# Side-chain changes in a minibinder against a DUF1877 protein

Our target was a DUF1877 domain-containing protein from Micromonosporaceae.

Target sequence: MGMTFIGRRLSDDQLRALRDNPGLAPDLVYTRPVEPELDLDKSWHGIHFLLTGSAWETTPGAGESILGGRPIGPEGDYGPARLLDADTVRAVAAGLDAVDADTLRARFDPDAMTENTIYPMVWDGGDEEFNDYLLPYVDELRRFYRAAATTGQAVLVAVT

Starting binder: ESIKERLERIIERYEREHGPISDDEFEEAYLELLMAAFMRLMNRFREHGERGYRRADGMNPEEFEEFLESHLPPEELDEILDAFEERLDRR

Co-folded model of the target and the binder:
């Protein structure tokens, strides 16, 4: 049980197929046998808060990495999948490359995250939650968007 | 009736078949349900070019629940709760 953030890059053929038939979105990102290329576990909401300062609002660049993109396809259990086109992916990747660990650490505020109902509401662990959980997943997120930007690809993301 | 009260009834039915759950497990289910409902509401606001979901910043879970109840049509809330019960039964 839990809300996990997943994502994958789309080949040109997959992107075309998805735009022609949005109903393919679940098959492309989370319906077996498809394996995700990015799995942030439950860290996505904490990361979004660190990148944006908001529980739910997006900001340009890095702040679109989690909750950005355009909804596409059917409603899933936790909203539809979201498509980030190649231009948006490049902007997100550049933004993620520009933010460093010291900046994210300065934004890590367990009391604020609890007050803003940041899922999964386990922030009272303090520095260990940042160092051992959030920061490694930020590194995974950065690598994922960098790879997609390097190949000029769109990405499809979802909470599942 | 509140989202929390409706969840209590779902959990009571679940417990009759699977045994009692802990208070921590209940709170996780409640948070997950609130988040599922909110993500649907957020999508609706964004589809209409609206930023009303920004008001949820700074809300505690009880305020969140009230916000959701005041903005989601009752039939959509019913759908979310039914889907949640189905997911719970598959666990």
């Amino acid at each position: 049980m839990g809300m996990t953030f997943i994502g994958r890059r789309l080949s040109d053929d997959q992107l075309r197929a998805l735009r022609d038939n949005p109903g393919l979105a679940p098959d492309l990102v989370y319906t077996r046998p498809v394996e995700p290329e990015l799995d942030l576990d439950k860290s996505w909401h904490g990361i979004h808060f660190l990148l944006t300062g908001s529980a739910w609002e997006t900001t340009p660049g890095a702040g679109e990495s989690i909750l950005g993109g355009r909804p596409i396809g059917p409603e899933g259990d936790y909203g539809p999948a979201r498509l980030l086109d190649a231009d948006t992916v490049r902007a997100v990747a550049a933004g993620l490359d520009a933010v460093d660990a010291d900046t994210l650490r300065a934004r890590f505020d367990p009391d604020a995250m609890t007050e803003n109902t940041i899922y999964p509401m386990v922030w009272d662990g303090g520095d260990e939650e940042f160092n051992d959980y959030l920061l490694p997943y930020v590194d995974e997120l950065r690598r994922f968007y960098r790879a997609a930007a390097t190949t000029g690809q769109a990405v499809l993301v979802a909470v599942t | 009736e509140s989202i929390k009260e409706r969840l209590e009834r779902i959990i009571e039915r679940y417990e009759r078949e699977h045994g009692p759950i802990s208070d921590d497990e209940f709170e996780e289910a409640y948070l997950e349900l609130l988040m599922a409902a909110f993500m649907r509401l957020m999508n609706r606001f964004r589809e209409h070019g609206e930023r009303g979901y920004r008001r949820a910043d700074g809300m505690n879970p009880e305020e969140f629940e009230e916000f959701l109840e005041s903005h989601l049509p009752p039939e959509e809330l019913d759908e979310i709760l039914d889907a949640f019960e189905e997911r719970l039964d598959r666990r």

Every structure and binding effect described here came from prediction, not from the bench.

## 1. E32→F and R87→Y

We began with two substitutions, E32→F in the binder's second helix and R87→Y in its fourth. Both old residues hydrogen-bonded to target Y78. E32 also touched target M1 and M3, while R87 formed a salt bridge with target D77.

Together, they yielded a much looser predicted binder, with no reliable placement on the target. Losing the polar bonds around Y78 was a plausible cause, but we could not separate the two substitutions.

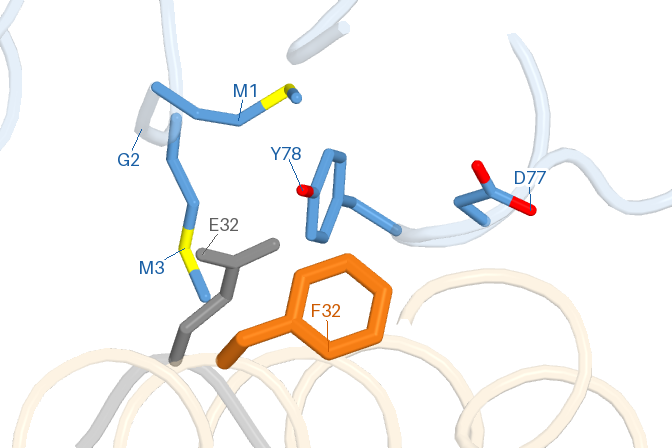
E32→F beside target M1, M3, D77 and Y78, with the old side chain in gray, the new one in orange and target residues in blue. In every panel, a dashed line is a polar contact in that particular model; a bond that most other predictions lack is treated as absent in the text.

## 2. R46→F and R91→V

Next came R46→F in helix 2 and R91→V at the binder's tail. R46 hydrogen-bonded to the backbone of target L67, close to the like charge of target R82, and R91 rested against target M1.

With both in place, predicted binding fell. F46 lay against target P71, while V91 found no lasting partner. Apparently the new ring contact did not make up for what the two arginines had supplied.

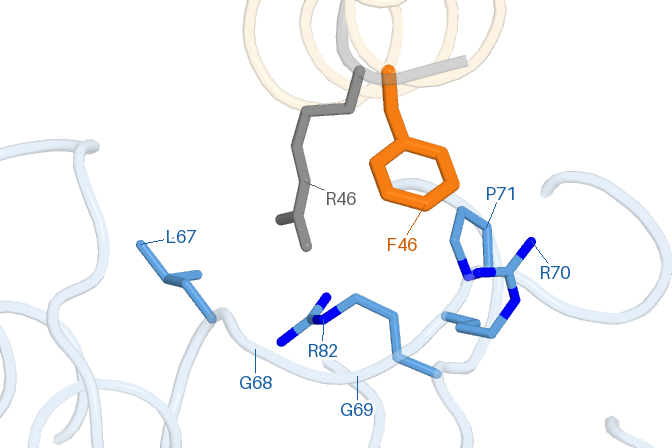
R46→F near target L67, P71 and R82.

## 3. Y53→S

In the binder's loop after helix 2, Y53 touched target W56 and hydrogen-bonded to target E57.

The Y53→S mutant showed reduced predicted binding. Serine kept both contacts, so the cause may have been indirect: binder R54 traded its salt bridge to E57 for a backbone hydrogen bond, and binder R46 let go of target L67.

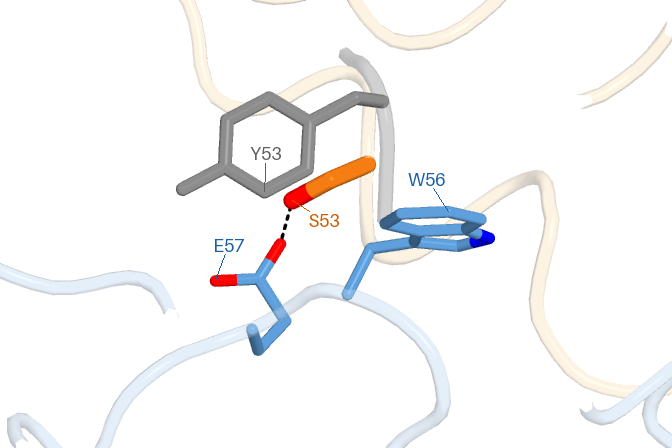
Y53→S beside target W56 and E57.

## 4. M39→F

Midway along helix 2, binder M39 sat against target Y78 and V159.

M39→F yielded a tighter predicted binder, which became the parent. Phenylalanine kept both partners and added target M3, W44, W56 and L67. The broad ring probably filled a hydrophobic pocket that methionine had only partly occupied, outweighing the loss of binder E32's contacts with Y78.

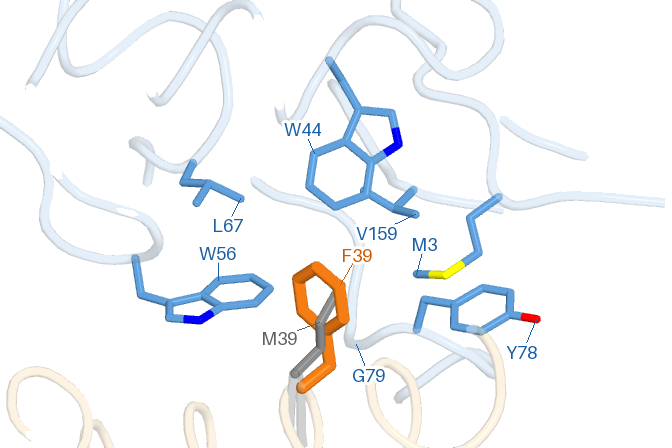
M39→F among target M3, W44, W56, L67, Y78 and V159.

## 5. M42→V

One helical turn further on, binder M42 leaned on target W56.

With M42→V in place, modelled binding dropped below the parent's. Valine made no persistent contact with the target. It was probably too short to reach across, and its branched side chain is also less suited to a helix.

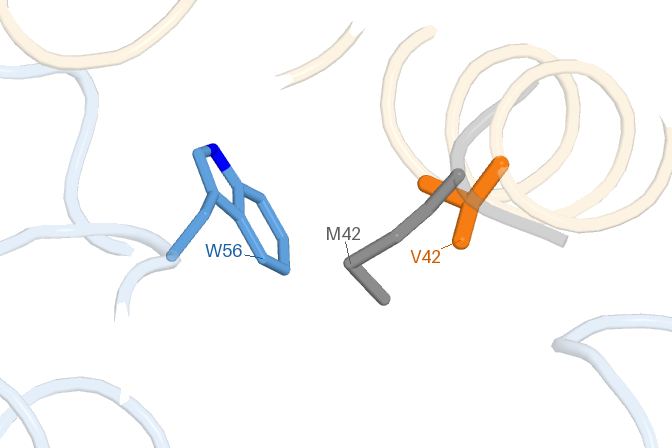
M42→V beside target W56.

## 6. A56→V

Back in the loop, binder A56 only grazed target W56.

The A56→V mutant showed greatly reduced predicted binding. Valine did press against the tryptophan, but binder F39 lost target W44 and L67, even as binder E28 gained contacts. Extra bulk here may have shifted the binder and partly unseated F39, so an added contact was not necessarily a gain.

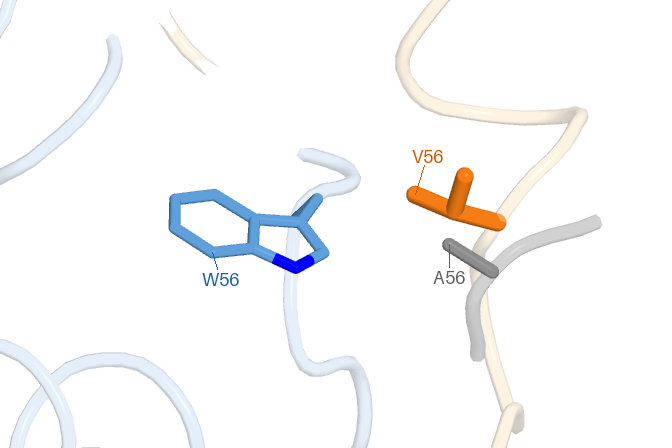
Binder A56→V beside target W56.

## 7. M35→T and M42→R

This mutant combined M35→T and M42→R on helix 2. M35 touched target M3, H45, W56, T117 and Y119, while M42 touched only W56.

The pair yielded a tighter predicted binder and was carried forward. T35 nestled against target M3, W44 and W56. R42 reached target L67 and hydrogen-bonded to its backbone, despite the positive charge of target R82 nearby. Binder E28 also engaged target K42 and Y119. A smaller residue at 35 may have let the helix settle while arginine added a polar anchor, but neither was tested alone.

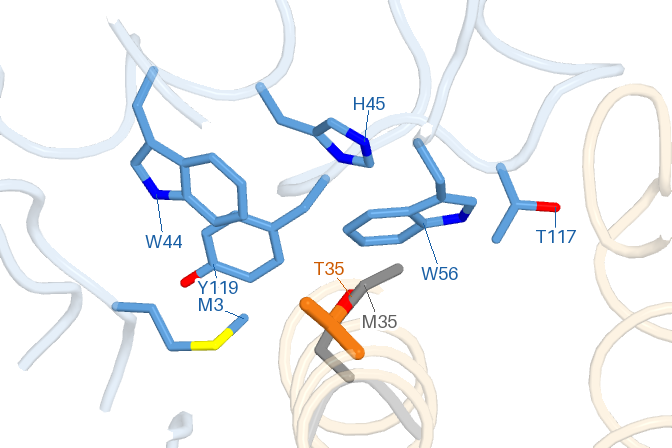
M35→T among target M3, W44, H45, W56, T117 and Y119.

## 8. D57→H

The binder's loop residue D57 hydrogen-bonded to target S54 and to the backbone of target A55 and W56.

With D57→H in place, predicted binding fell sharply, and the mutant could not be positioned with confidence. A compact carboxylate can accept several hydrogen bonds at once, an arrangement that the bulkier histidine ring probably could not reproduce.

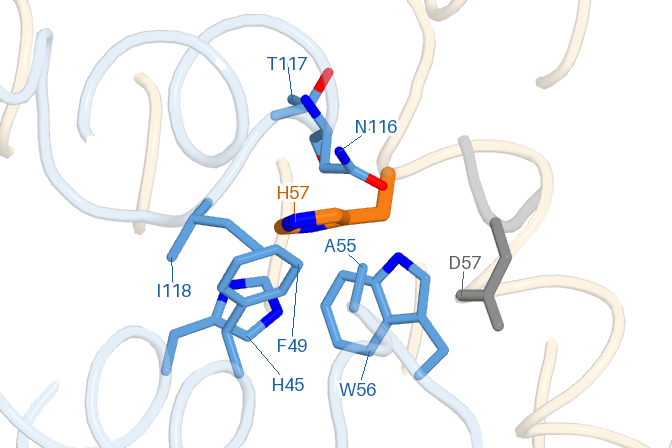
D57→H, with the mutant overlaid on the parent's pose, near target H45, A55, W56 and T117.

## 9. F38→V and R42→E

We returned to helix 2 for F38→V and R42→E. F38 lay against target W56, and R42 bonded to the backbone of target L67, near target R82.

This mutant showed reduced predicted binding. V38 still touched W56, but E42 only brushed R82, and binder R40 lost its salt bridge to target E75. Glutamate cannot donate arginine's hydrogen bond, and valine offers less surface than phenylalanine. Either could have mattered.

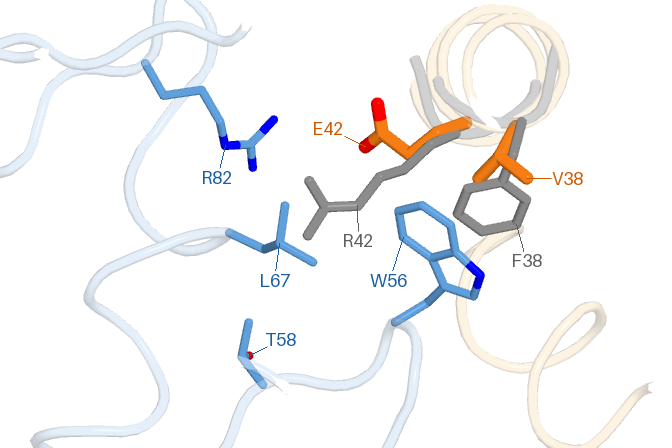
R42→E and F38→V near target W56, L67 and R82.

## 10. R40→K

Also on helix 2, binder R40 paired with target E75 through a salt bridge.

R40→K yielded a predicted binder roughly equivalent to the parent, so arginine stayed. Lysine preserved the salt bridge and lay against E75, suggesting that either long, positive side chain could do this job.

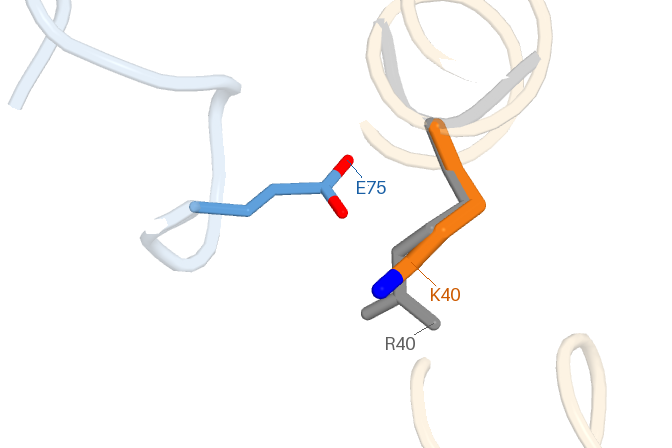
R40→K beside target E75.

## 11. L34→F and R54→I

Here L34→F in helix 2 accompanied R54→I in the loop. Binder L34 scarcely reached target T117, whereas binder R54 lay along target E57 and formed a salt bridge with it.

With these in place, modelled binding fell steeply. F34 remained marginal, I54 had no stable contact, and binder E28 lost its hold on target K42 and Y119. Losing the E57 contact may have hurt, or the larger ring may have disturbed the helix's seating.

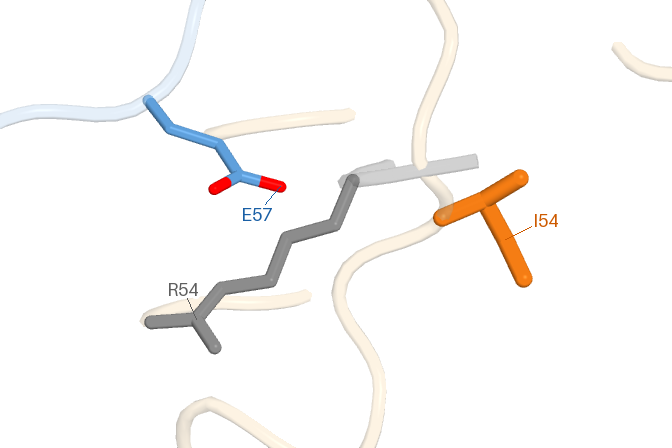
R54→I beside target E57.

## 12. F39→Q

In the parent, F39 was surrounded by target W44, W56, L67, Y78 and V159.

The F39→Q mutant showed far weaker predicted binding, and no dependable complex emerged. Burying a polar amide among these oily side chains was probably costly. The order of phenylalanine, then methionine, then glutamine fitted a pocket that rewarded hydrophobic bulk.

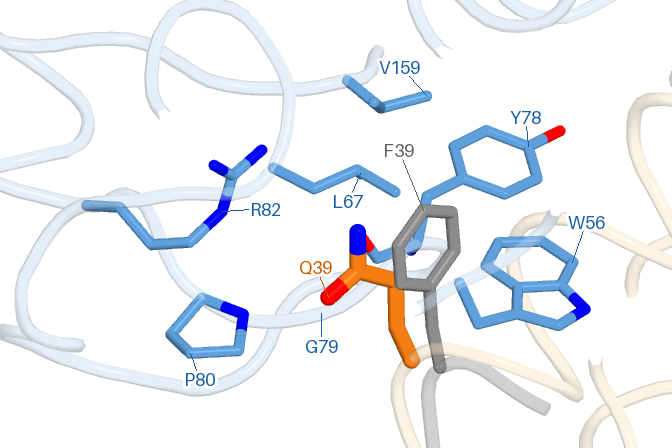
F39→Q, with the mutant overlaid on the parent's pose, near target W56, L67, Y78 and V159.

## 13. R54→K

This time binder R54, the salt-bridge partner of target E57, changed on its own.

R54→K gave a binder predicted to be about as tight as the parent, and it was not kept. Lysine still lay against E57, though without the salt bridge. That bond therefore seemed dispensable, at least while a long, positive side chain remained alongside.

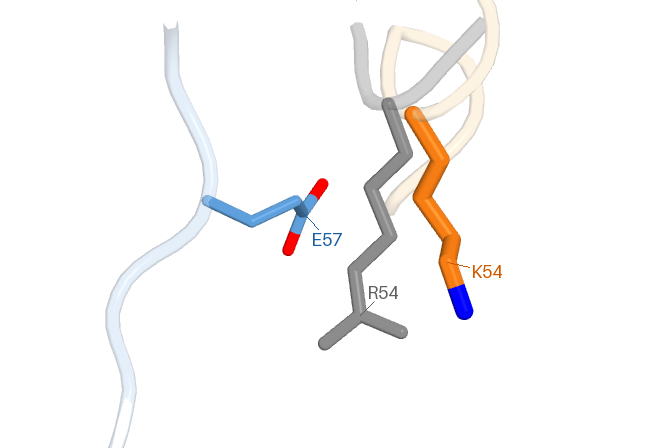
R54→K beside target E57.

## 14. E28→D

Early in helix 2, binder E28 formed a salt bridge with target K42 and a hydrogen bond with target Y119, and it nestled against both and against target P120.

With E28→D in place, predicted binding declined. Aspartate kept both polar bonds but lost the close packing. Glutamate's extra methylene evidently supplied useful surface that charge alone did not replace.

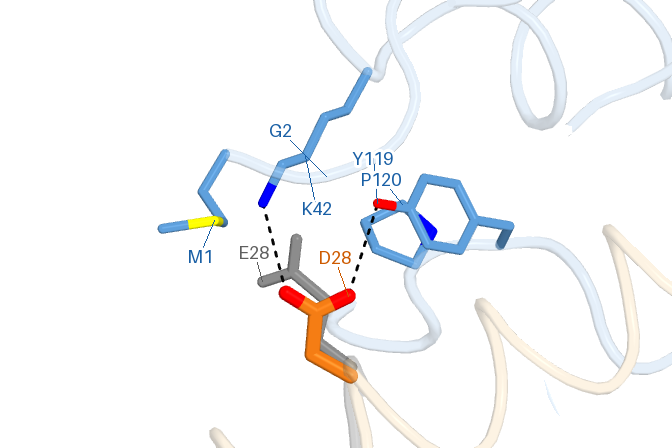
E28→D near target K42, Y119 and P120.

## 15. R46→E and Y53→S

This mutant joined R46→E in helix 2 to Y53→S in the loop. In the current parent, R46 touched only target P71, and Y53 had no consistent target contact.

The mutant showed improved predicted binding and became the parent. E46 kept P71 and formed a salt bridge with target R82, which binder R42 now also leaned against. S53 merely skimmed target E57. Placing a negative charge beside R82 was an appealing explanation, especially as Y53→S alone had been unfavorable. That earlier test used a different parent, however, so the credit remained unassigned.

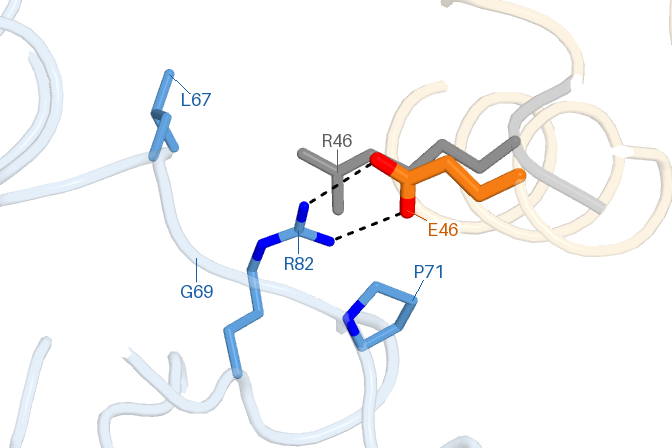
R46→E near target L67, P71 and R82.

## 16. E32→K and A56→V

E32→K in helix 2 was paired with A56→V in the loop. Binder E32 touched target M3 and Y78, hydrogen-bonding to the latter, while binder A56 made only glancing contact with target W56.

The combination yielded a looser predicted binder, and the parent stood. K32 kept its packing but exchanged the Y78 bond for one to the backbone of target M1. V56 again pressed on W56, while binder R42 and E46 lost packing against target R82 and P71, respectively. Valine's earlier showing made it a suspect, though lysine may have contributed.

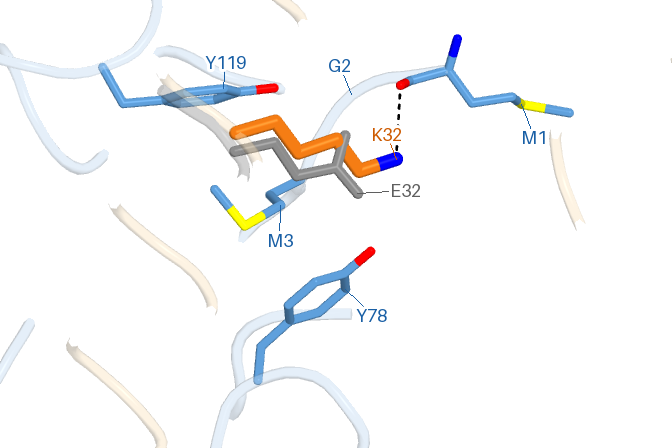
E32→K near target M1, M3 and Y78.

## What the predictions favored

The best design carried M35→T, M39→F, M42→R, R46→E and Y53→S. Its predicted binding was far better than the starting binder's, and its interface was modelled with confidence.

Final binder: ESIKERLERIIERYEREHGPISDDEFEEAYLELLTAAFFRLRNRFEEHGERGSRRADGMNPEEFEEFLESHLPPEELDEILDAFEERLDRR

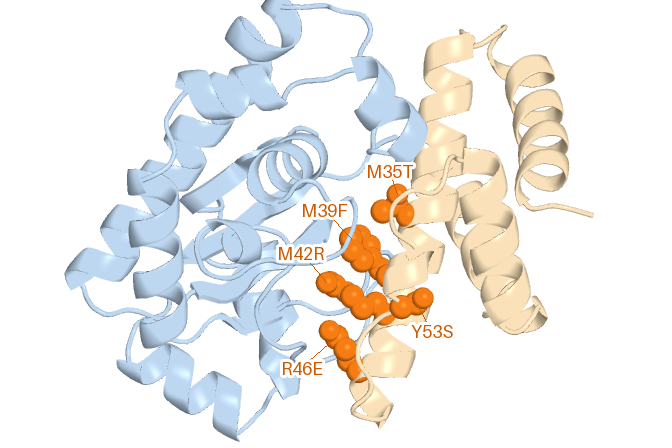
The final complex, with the target in pale blue, the binder in pale orange and the changed side chains as orange spheres.

Above all, the predictions favored a large hydrophobic ring at binder position 39, seated among target W44, W56, L67, Y78 and V159. Beside it, the best design placed a small threonine at 35 and a phenylalanine at 38, both against target W56.

Around that core, they favored polar side chains with the right reach: glutamate at 28 for target K42 and Y119, arginine or lysine at 40 for target E75, and aspartate at 57 for target S54 and the adjoining backbone. Arginine and lysine served equally at 54, beside target E57. Support for binder R42 at target L67, binder E46 at target R82, and binder E32 and R87 around target Y78 was less direct, resting on paired substitutions.

The changes to avoid, by these predictions, were a polar amide at binder position 39, histidine at 57, shorter side chains at 28 or 42, and added bulk at 56, where alanine was preferred to valine.